# Substitutions in a minibinder against a bacterial TRX domain protein

The target was the bacterial Spermatogenesis-associated protein 20-like TRX domain-containing protein.

Target sequence: MTNRLAKSQSLYLRKHAENPVDWWPWSEEALETARREDKPIFLSIGYSSCHWCTVMEGEAFSDEKIAQYLNEKFLPIKVDREERPDVDSIYMQALQMLTGQGGWPLNIFLTPDDLTPFVGGTYFPVEPRYGRPGFLEVLQKIRGFYDIEKINLTT

Starting binder: SEPNFLAIQAMGGRNARRIYRIAEKYGVSLKEVRRVMEKHAEEDPEAAKFVEEASKFMMEGSTDKEIMKRLMRMGRKFLEVVDKKVKELKEQ

This is the structural model for those sequences.
């Protein structure tokens, strides 16, 4: 099955059209859907000749378990930095603040109500390796923190 | 390495907003706020403990909600001190 990126004029975005991840392009419709459905946004930014963008496309973004969880619990948005250098610039600054480093793939998790970046990274492996957790475990923790906050424990 | 990365990421969205609010309130860059955060973690034993515990939690497979709640509270306290430190630097 293909996702919404199949109609993009961006070659980079079309490479992701066959991913099991149900990618949205950056759009008001995507942002409104994230707010309406109360899903944190997973924003992933890259470009055609980016080596690690290609690796992650073929690994994490092609993994069926990761994609199922990402599609259910997050609103995944894919951006080509060459089409949206403004979006790339904003979230590169956030990545540098969150991690101390910049780079691509630029992966940022946003709150849906005000687009606040609260988690960032570049490469996430499918399986735990090189002292890094696997991406599914990361997603589960991020969603866990989000869920605790939205319960609004006022007592 | 990645300890600072994971510590910030374990703090949740409300704590992330606190970081951006500190930068806006005092007219400083996000890079300056991060530098103060790193120095606080180096100088204060409680801050260092928060960073270590948050990093360890993010590397483990646990999704224990009580640990998440505790880390969020520790993160809030960490950022309350960072707010004061940035304020002091701006006033000098």
């Amino acid at each position: 099955m293909t996702n919404r990126l199949a109609k993009s004029q961006s070659l980079y975005l079309r490479k992701h059209a066959e991913n099991p991840v149900d990618w949205w392009p950056w759009s008001e419709e995507a942002l409104e859907t994230a707010r309406r459905e109360d899903k944190p946004i997973f924003l992933s930014i890259g470009y055609s000749s980016c080596h690690w963008c290609t690796v992650m496309e073929g690994e994490a973004f092609s993994d069926e378990k990761i994609a199922q969880y990402l599609n259910e619990k997050f609103l995944p948005i894919k951006v080509d930095r060459e089409e949206r250098p403004d979006v790339d610039s904003i979230y590169m600054q956030a990545l540098q603040m969150l991690t101390g480093q910049g780079g691509w793939p630029l992966n940022i998790f946003l709150t849906p109500d005000d687009l606040t970046p609260f988690v960032g990274g570049t490469y996430f492996p499918v399986e735990p390796r090189y002292g890094r957790p696997g991406f599914l475990e990361v997603l589960q923790k991020i969603r866990g923190f989000y869920d605790i906050e939205k319960i609004n424990l006022t007592t | 390495s990645e300890p600072n990365f994971l510590a910030i990421q374990a703090m949740g969205g409300r704590n992330a907003r606190r970081i951006y609010r500190i930068a806006e309130k005092y007219g400083v860059s996000l890079k300056e706020v991060r530098r103060v955060m790193e120095k606080h973690a180096e100088e204060d034993p409680e801050a260092a403990k928060f960073v270590e515990e948050a990093s360890k939690f993010m590397m483990e497979g646990s999704t224990d909600k009580e640990i998440m709640k505790r880390l969020m509270r520790m993160g809030r306290k960490f950022l309350e001190v960072v707010d004061k430190k940035v304020k002091e630097l701006k006033e000098q």

Every structure and binding effect here was computed, not measured.

## Around the target's Met97

R34L, applied to the starting binder, yielded a far looser predicted complex. The binder's Arg34, on helix 3, had lain against the target's Met97 and Gly100 and hydrogen-bonded to the Met97 backbone. Leucine only grazed Met97, and the binder's Ile19 lost that residue too. Leucine was probably too short to cover this patch, and the starting design remained the incumbent.

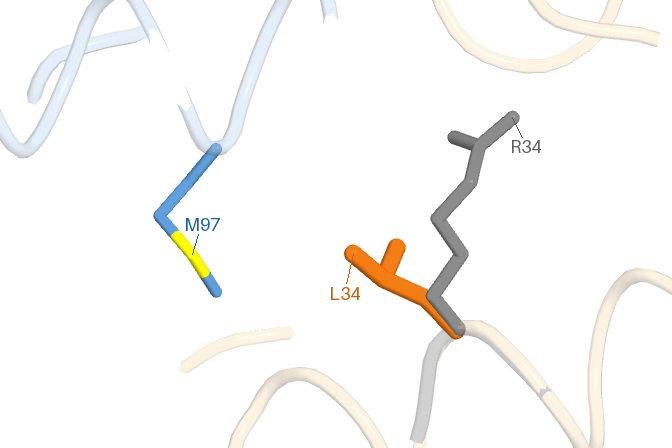
R34L near the target's Met97, with the old side chain gray, the new one orange and the target blue. Only one of the repeated predictions is pictured each time, with dashes for its possible hydrogen bonds; the text goes by what most predictions agree on, which may be fewer bonds.

The predicted affinity of I19V+M72T came out far behind the incumbent's. The binder's Ile19 had touched the target's Met97, and its Met72 the target's Phe145, Ile148 and Glu149. Shortening both may have removed too much nonpolar surface, but the variant could not be placed reliably on the target, so its contacts remained unknown.

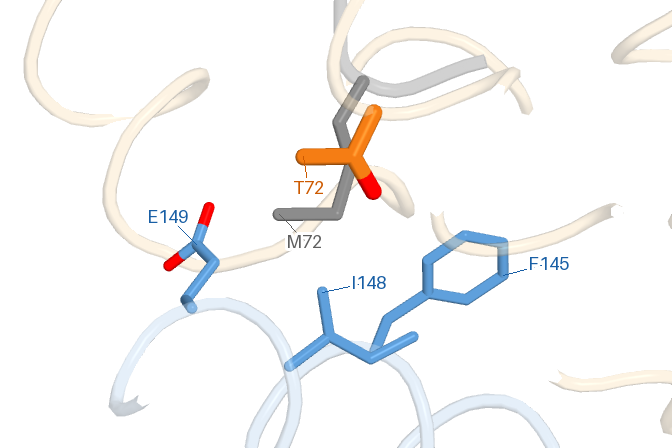
M72T with the target's Phe145, Ile148 and Glu149.

## The target helix from Lys141 to Glu149

Predicted affinity for E60S was improved. In the binder's loop after helix 4, glutamate and serine both bonded to the target's Lys141 through their backbone. Nearby, the binder's Ser62 gained such a bond and its Met58 lost one. Perhaps the smaller side chain let the loop settle differently. E60S was carried forward.

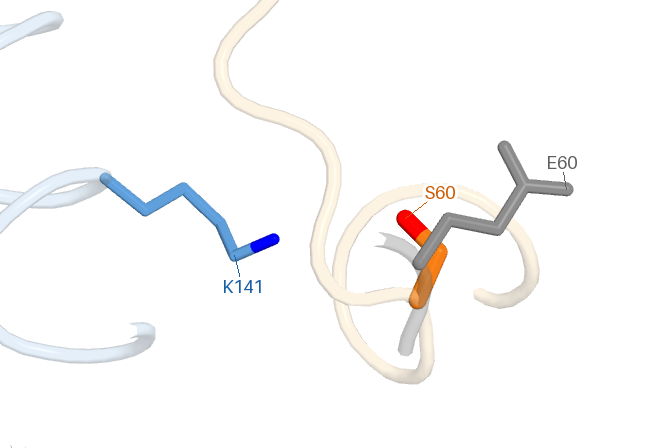
E60S beside the target's Lys141.

The modeled complex suggested that I8M+G12Y greatly loosened binding. The binder's Ile8 had rested on the target's Met97 and Leu98, whereas methionine found no lasting partner. In the binder's first loop, Gly12 had skimmed the target's Phe118, Phe145 and Glu149, and tyrosine skimmed only Glu149. The ring may have lacked room, although either substitution could have been responsible.

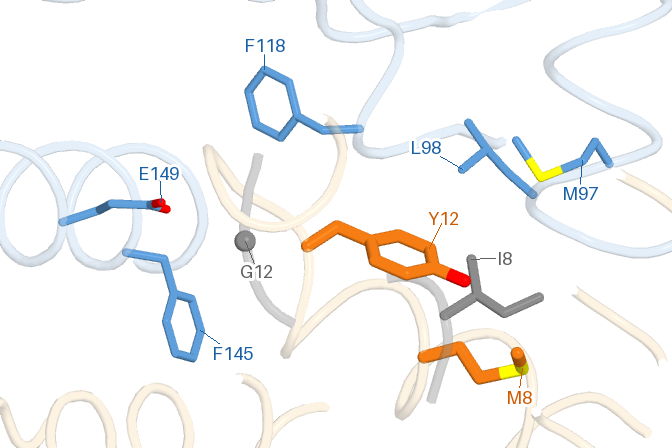
I8M+G12Y with the target's Met97, Leu98, Phe118, Phe145 and Glu149.

I8L+G13P+K31M yielded a binder predicted to hold more tightly. At the start of binder helix 2, proline traded glycine's backbone bond to the target's Glu149 for packing against Thr111, Phe118, Tyr146 and Glu149. Proline often suits a helix's first turn, and its ring sits well beside aromatics. The binder's Met31 also reached the target's Gln96, which lysine had not held, while its Leu8 kept isoleucine's partners. The credit could not be divided, and all three entered the incumbent.

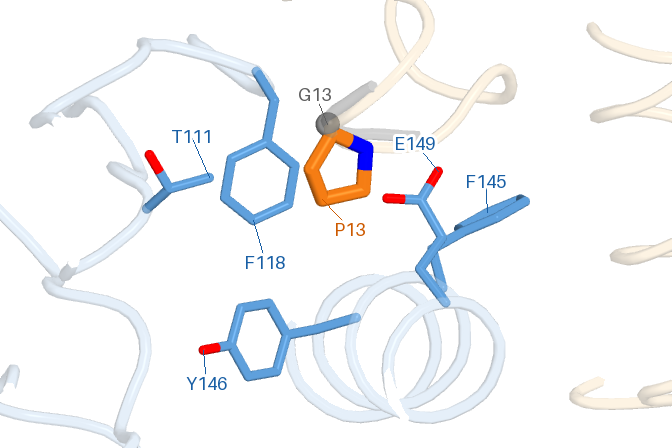
G13P among the target's Thr111, Phe118, Phe145, Tyr146 and Glu149.

The computed affinity of E2W+F57I fell behind that of the new incumbent. On binder helix 4, Phe57 had leaned on the target's Lys141 and Phe145, but isoleucine offered only a backbone bond to Lys141. The binder's Trp2 lost glutamate's faint touch on the target's Thr99. The missing aromatic contact seemed the likelier cause, though it was not tested alone.

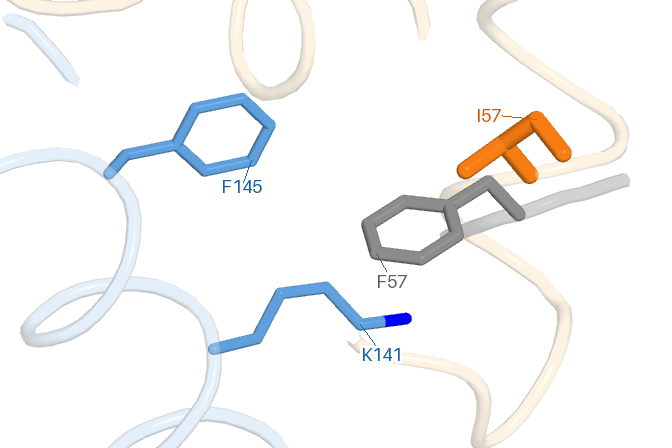
F57I with the target's Lys141 and Phe145.

## The Met97 and Lys141 patches together

For R34T+F57P, predicted affinity was severely compromised. The binder's Thr34 scarcely reached the target's Met97, giving up arginine's bonds to the Met97 and Leu98 backbones. Its Pro57 made a backbone bond to the target's Lys141 but lost phenylalanine's packing, and may have strained helix 4. The binder's Tyr20 also lost its bond to the target's Pro117.

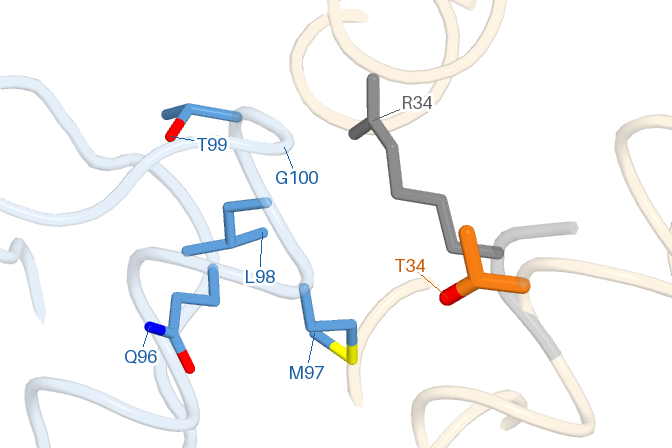
R34T beside the target's stretch from Gln96 to Gly100.

The model suggested that L8P+I19Y+M58Y left binding about unchanged. The binder's Tyr19 kept isoleucine's contact with the target's Met97 and added a bond to its backbone, while its Tyr58 reached the target's Phe145 as well as Lys141. However, the binder's Pro8 let go of Met97 and Leu98, and its Gln9 left the target's Val119 and Gly120. Gains and losses plausibly canceled, and the incumbent stayed.

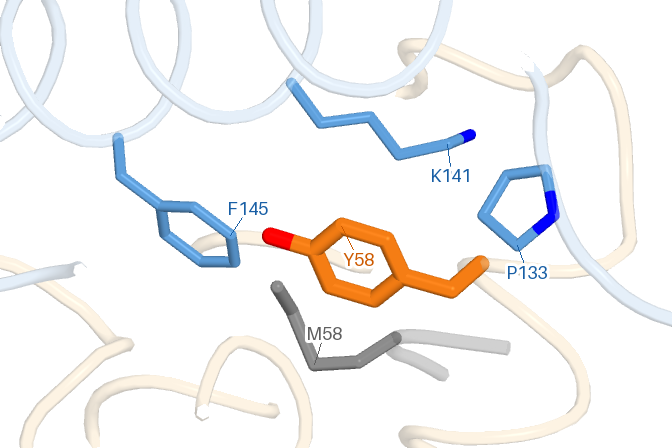
M58Y with the target's Pro133, Lys141 and Phe145.

R34Y+T63S yielded a binder predicted to be roughly equivalent to the incumbent, and was not kept. The binder's Tyr34 lost arginine's hydrogen bonds but still pressed against the target's Met97, which leucine and threonine had hardly reached. Its Ser63 only brushed the target's Gln140 and Lys141, where threonine had packed. Reach may therefore have mattered more than charge at position 34, though a new salt bridge from the binder's Glu2 to the target's Arg132 could have compensated.

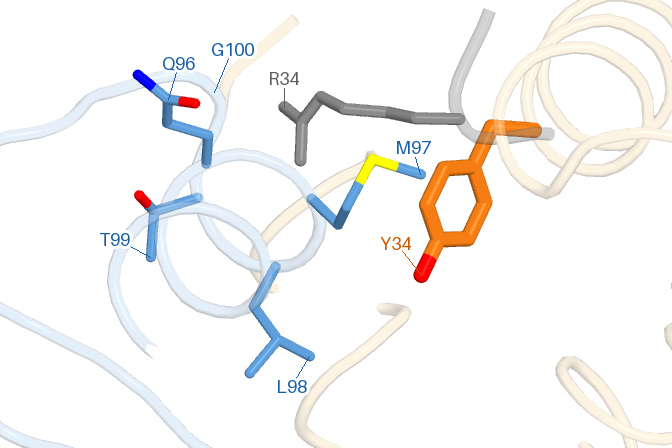
R34Y beside the target's stretch from Gln96 to Gly100.

The expected affinity of S62T came out about even, so serine stayed. Both residues in this binder loop made only glancing contact with the target's Lys141, apparently leaving the extra methyl group little to do.

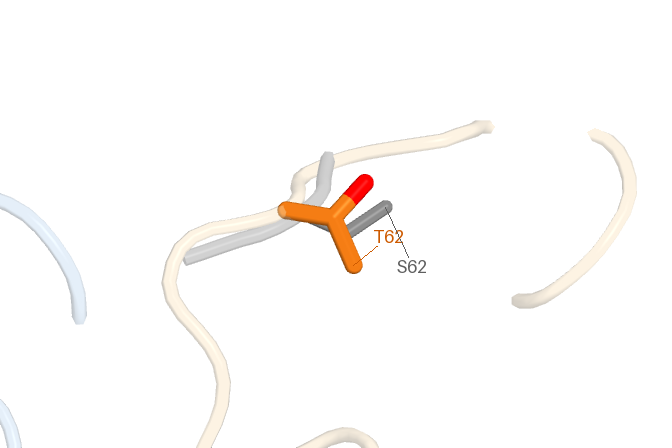
S62T, with no target residue close enough to be drawn.

## Binder helix 2 and the loop before it

Predicted affinity for R17T+Y20L+R73L was compromised. The binder's Arg17 had formed salt bridges with the target's Asp113 and Asp114, which a short, neutral threonine could not replace. Its Tyr20 had covered the target's Met97, Thr116 and Pro117 and bonded to the Pro117 backbone, while leucine, with no ring or hydroxyl, barely reached that loop. Binder position 73 had no stable partner either way, so the helix 2 substitutions were the likelier causes.

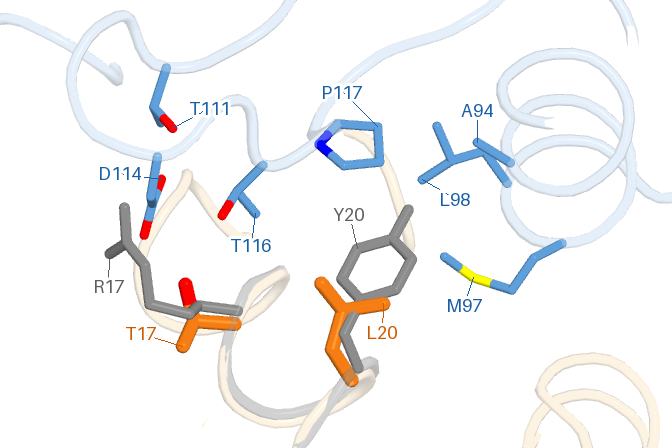
R17T+Y20L with target residues including Met97, Asp114, Thr116 and Pro117.

The modeled complex suggested that R14K made no real difference to binding. Both binder residues lay against the target's Glu149 and bonded to it through their backbone, so either long, positive side chain seemed to serve. Arginine was retained.

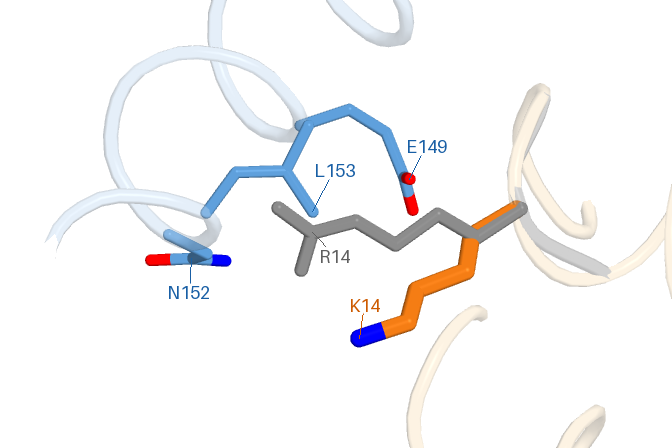
R14K with the target's Glu149, Asn152 and Leu153.

G12I yielded a far looser binder in the prediction. Isoleucine packed against the target's Phe145, which glycine had only skimmed, yet the binder's Leu8 came away from the target's Met97 and Leu98. As with tyrosine earlier, bulk here may have shifted the binder or disfavored a turn that glycine makes easily.

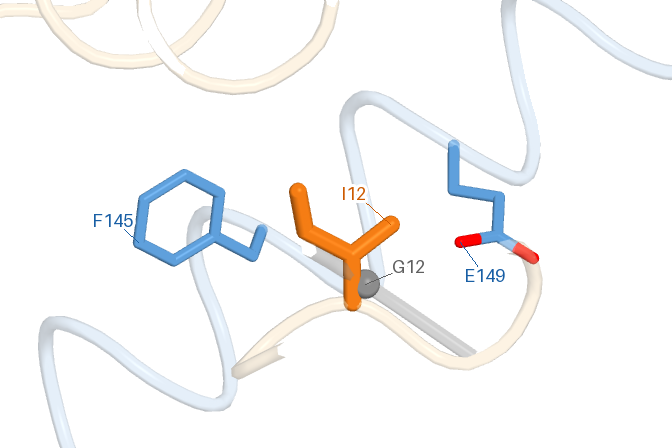
G12I with the target's Phe145 and Glu149.

The predicted affinity of Q9L+P13K+K69M came out behind the incumbent's. The binder's Leu9 still touched the target's Val119 but lacked glutamine's amide for bonding to the Gly120 backbone. Its Lys13 gained a backbone bond to the target's Glu149 but lost proline's contact with Phe118. Its Met69, like lysine, rested on the target's Ile148. Either lost interaction could have mattered.

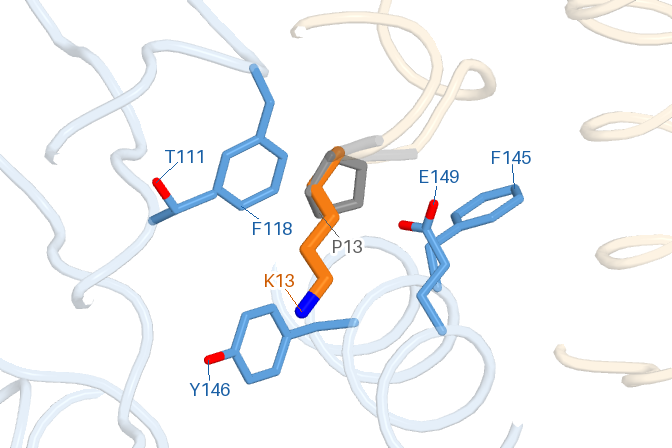
P13K among the target's Thr111, Phe118, Phe145, Tyr146 and Glu149.

## The target loop at Thr99

For N4I+F5S, predicted affinity was improved, and both substitutions were kept. On binder helix 1, Phe5 had only grazed the target's Leu98 and Thr99, whereas serine sat against Thr99 and bonded to its backbone. The binder's Ile4 lost asparagine's faint touch on Thr99, and its Leu8 left the target's Met97 and Leu98. A small hydroxyl side chain probably suited this exposed backbone, but neither substitution was tested alone.

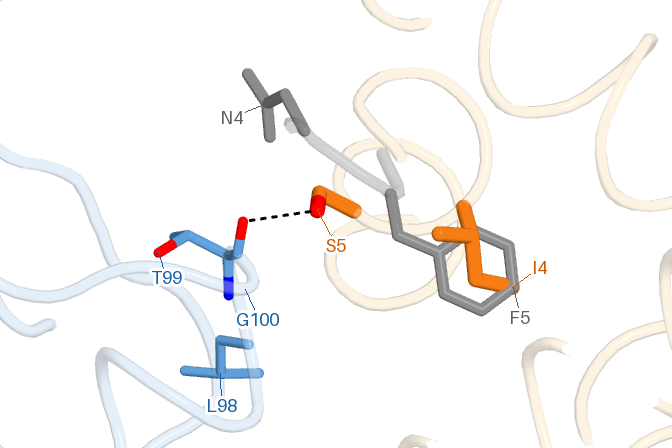
N4I+F5S with the target's Leu98, Thr99 and Gly100.

## The whole interface

The best design carried N4I+F5S+I8L+G13P+K31M+E60S. It was predicted to bind far better than the start, with a confidently modeled interface.

Final binder: SEPISLALQAMGPRNARRIYRIAEKYGVSLMEVRRVMEKHAEEDPEAAKFVEEASKFMMSGSTDKEIMKRLMRMGRKFLEVVDKKVKELKEQ

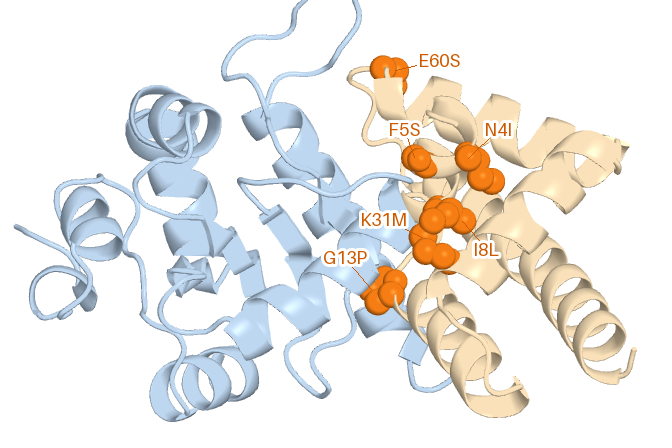
The final complex, with the target pale blue, the binder pale orange and the substituted side chains as orange spheres.

So what did this target want? The clearest lessons came from single substitutions: the predictions favored glycine at binder position 12, serine at 60, and arginine at 34 to reach the target's Met97. Tyrosine was a possible alternative at 34.

Combined substitutions pointed, less certainly, to a small hydrogen-bonding residue at binder position 5, glutamine at 9 and tyrosine at 20, each engaging target backbone. They also favored the binder's Pro13 against the target's Phe118 and Tyr146, and its Arg17 facing the target's Asp113 and Asp114. Along the target helix bearing Phe145 and Ile148, the favored designs kept large nonpolar binder residues: Phe57, Met72 and the never-varied Met68.

The predictions argued against bulk at binder position 12, short side chains at 34, and combinations that trimmed positions 17 and 20, or 19 and 72, or removed the ring at 57.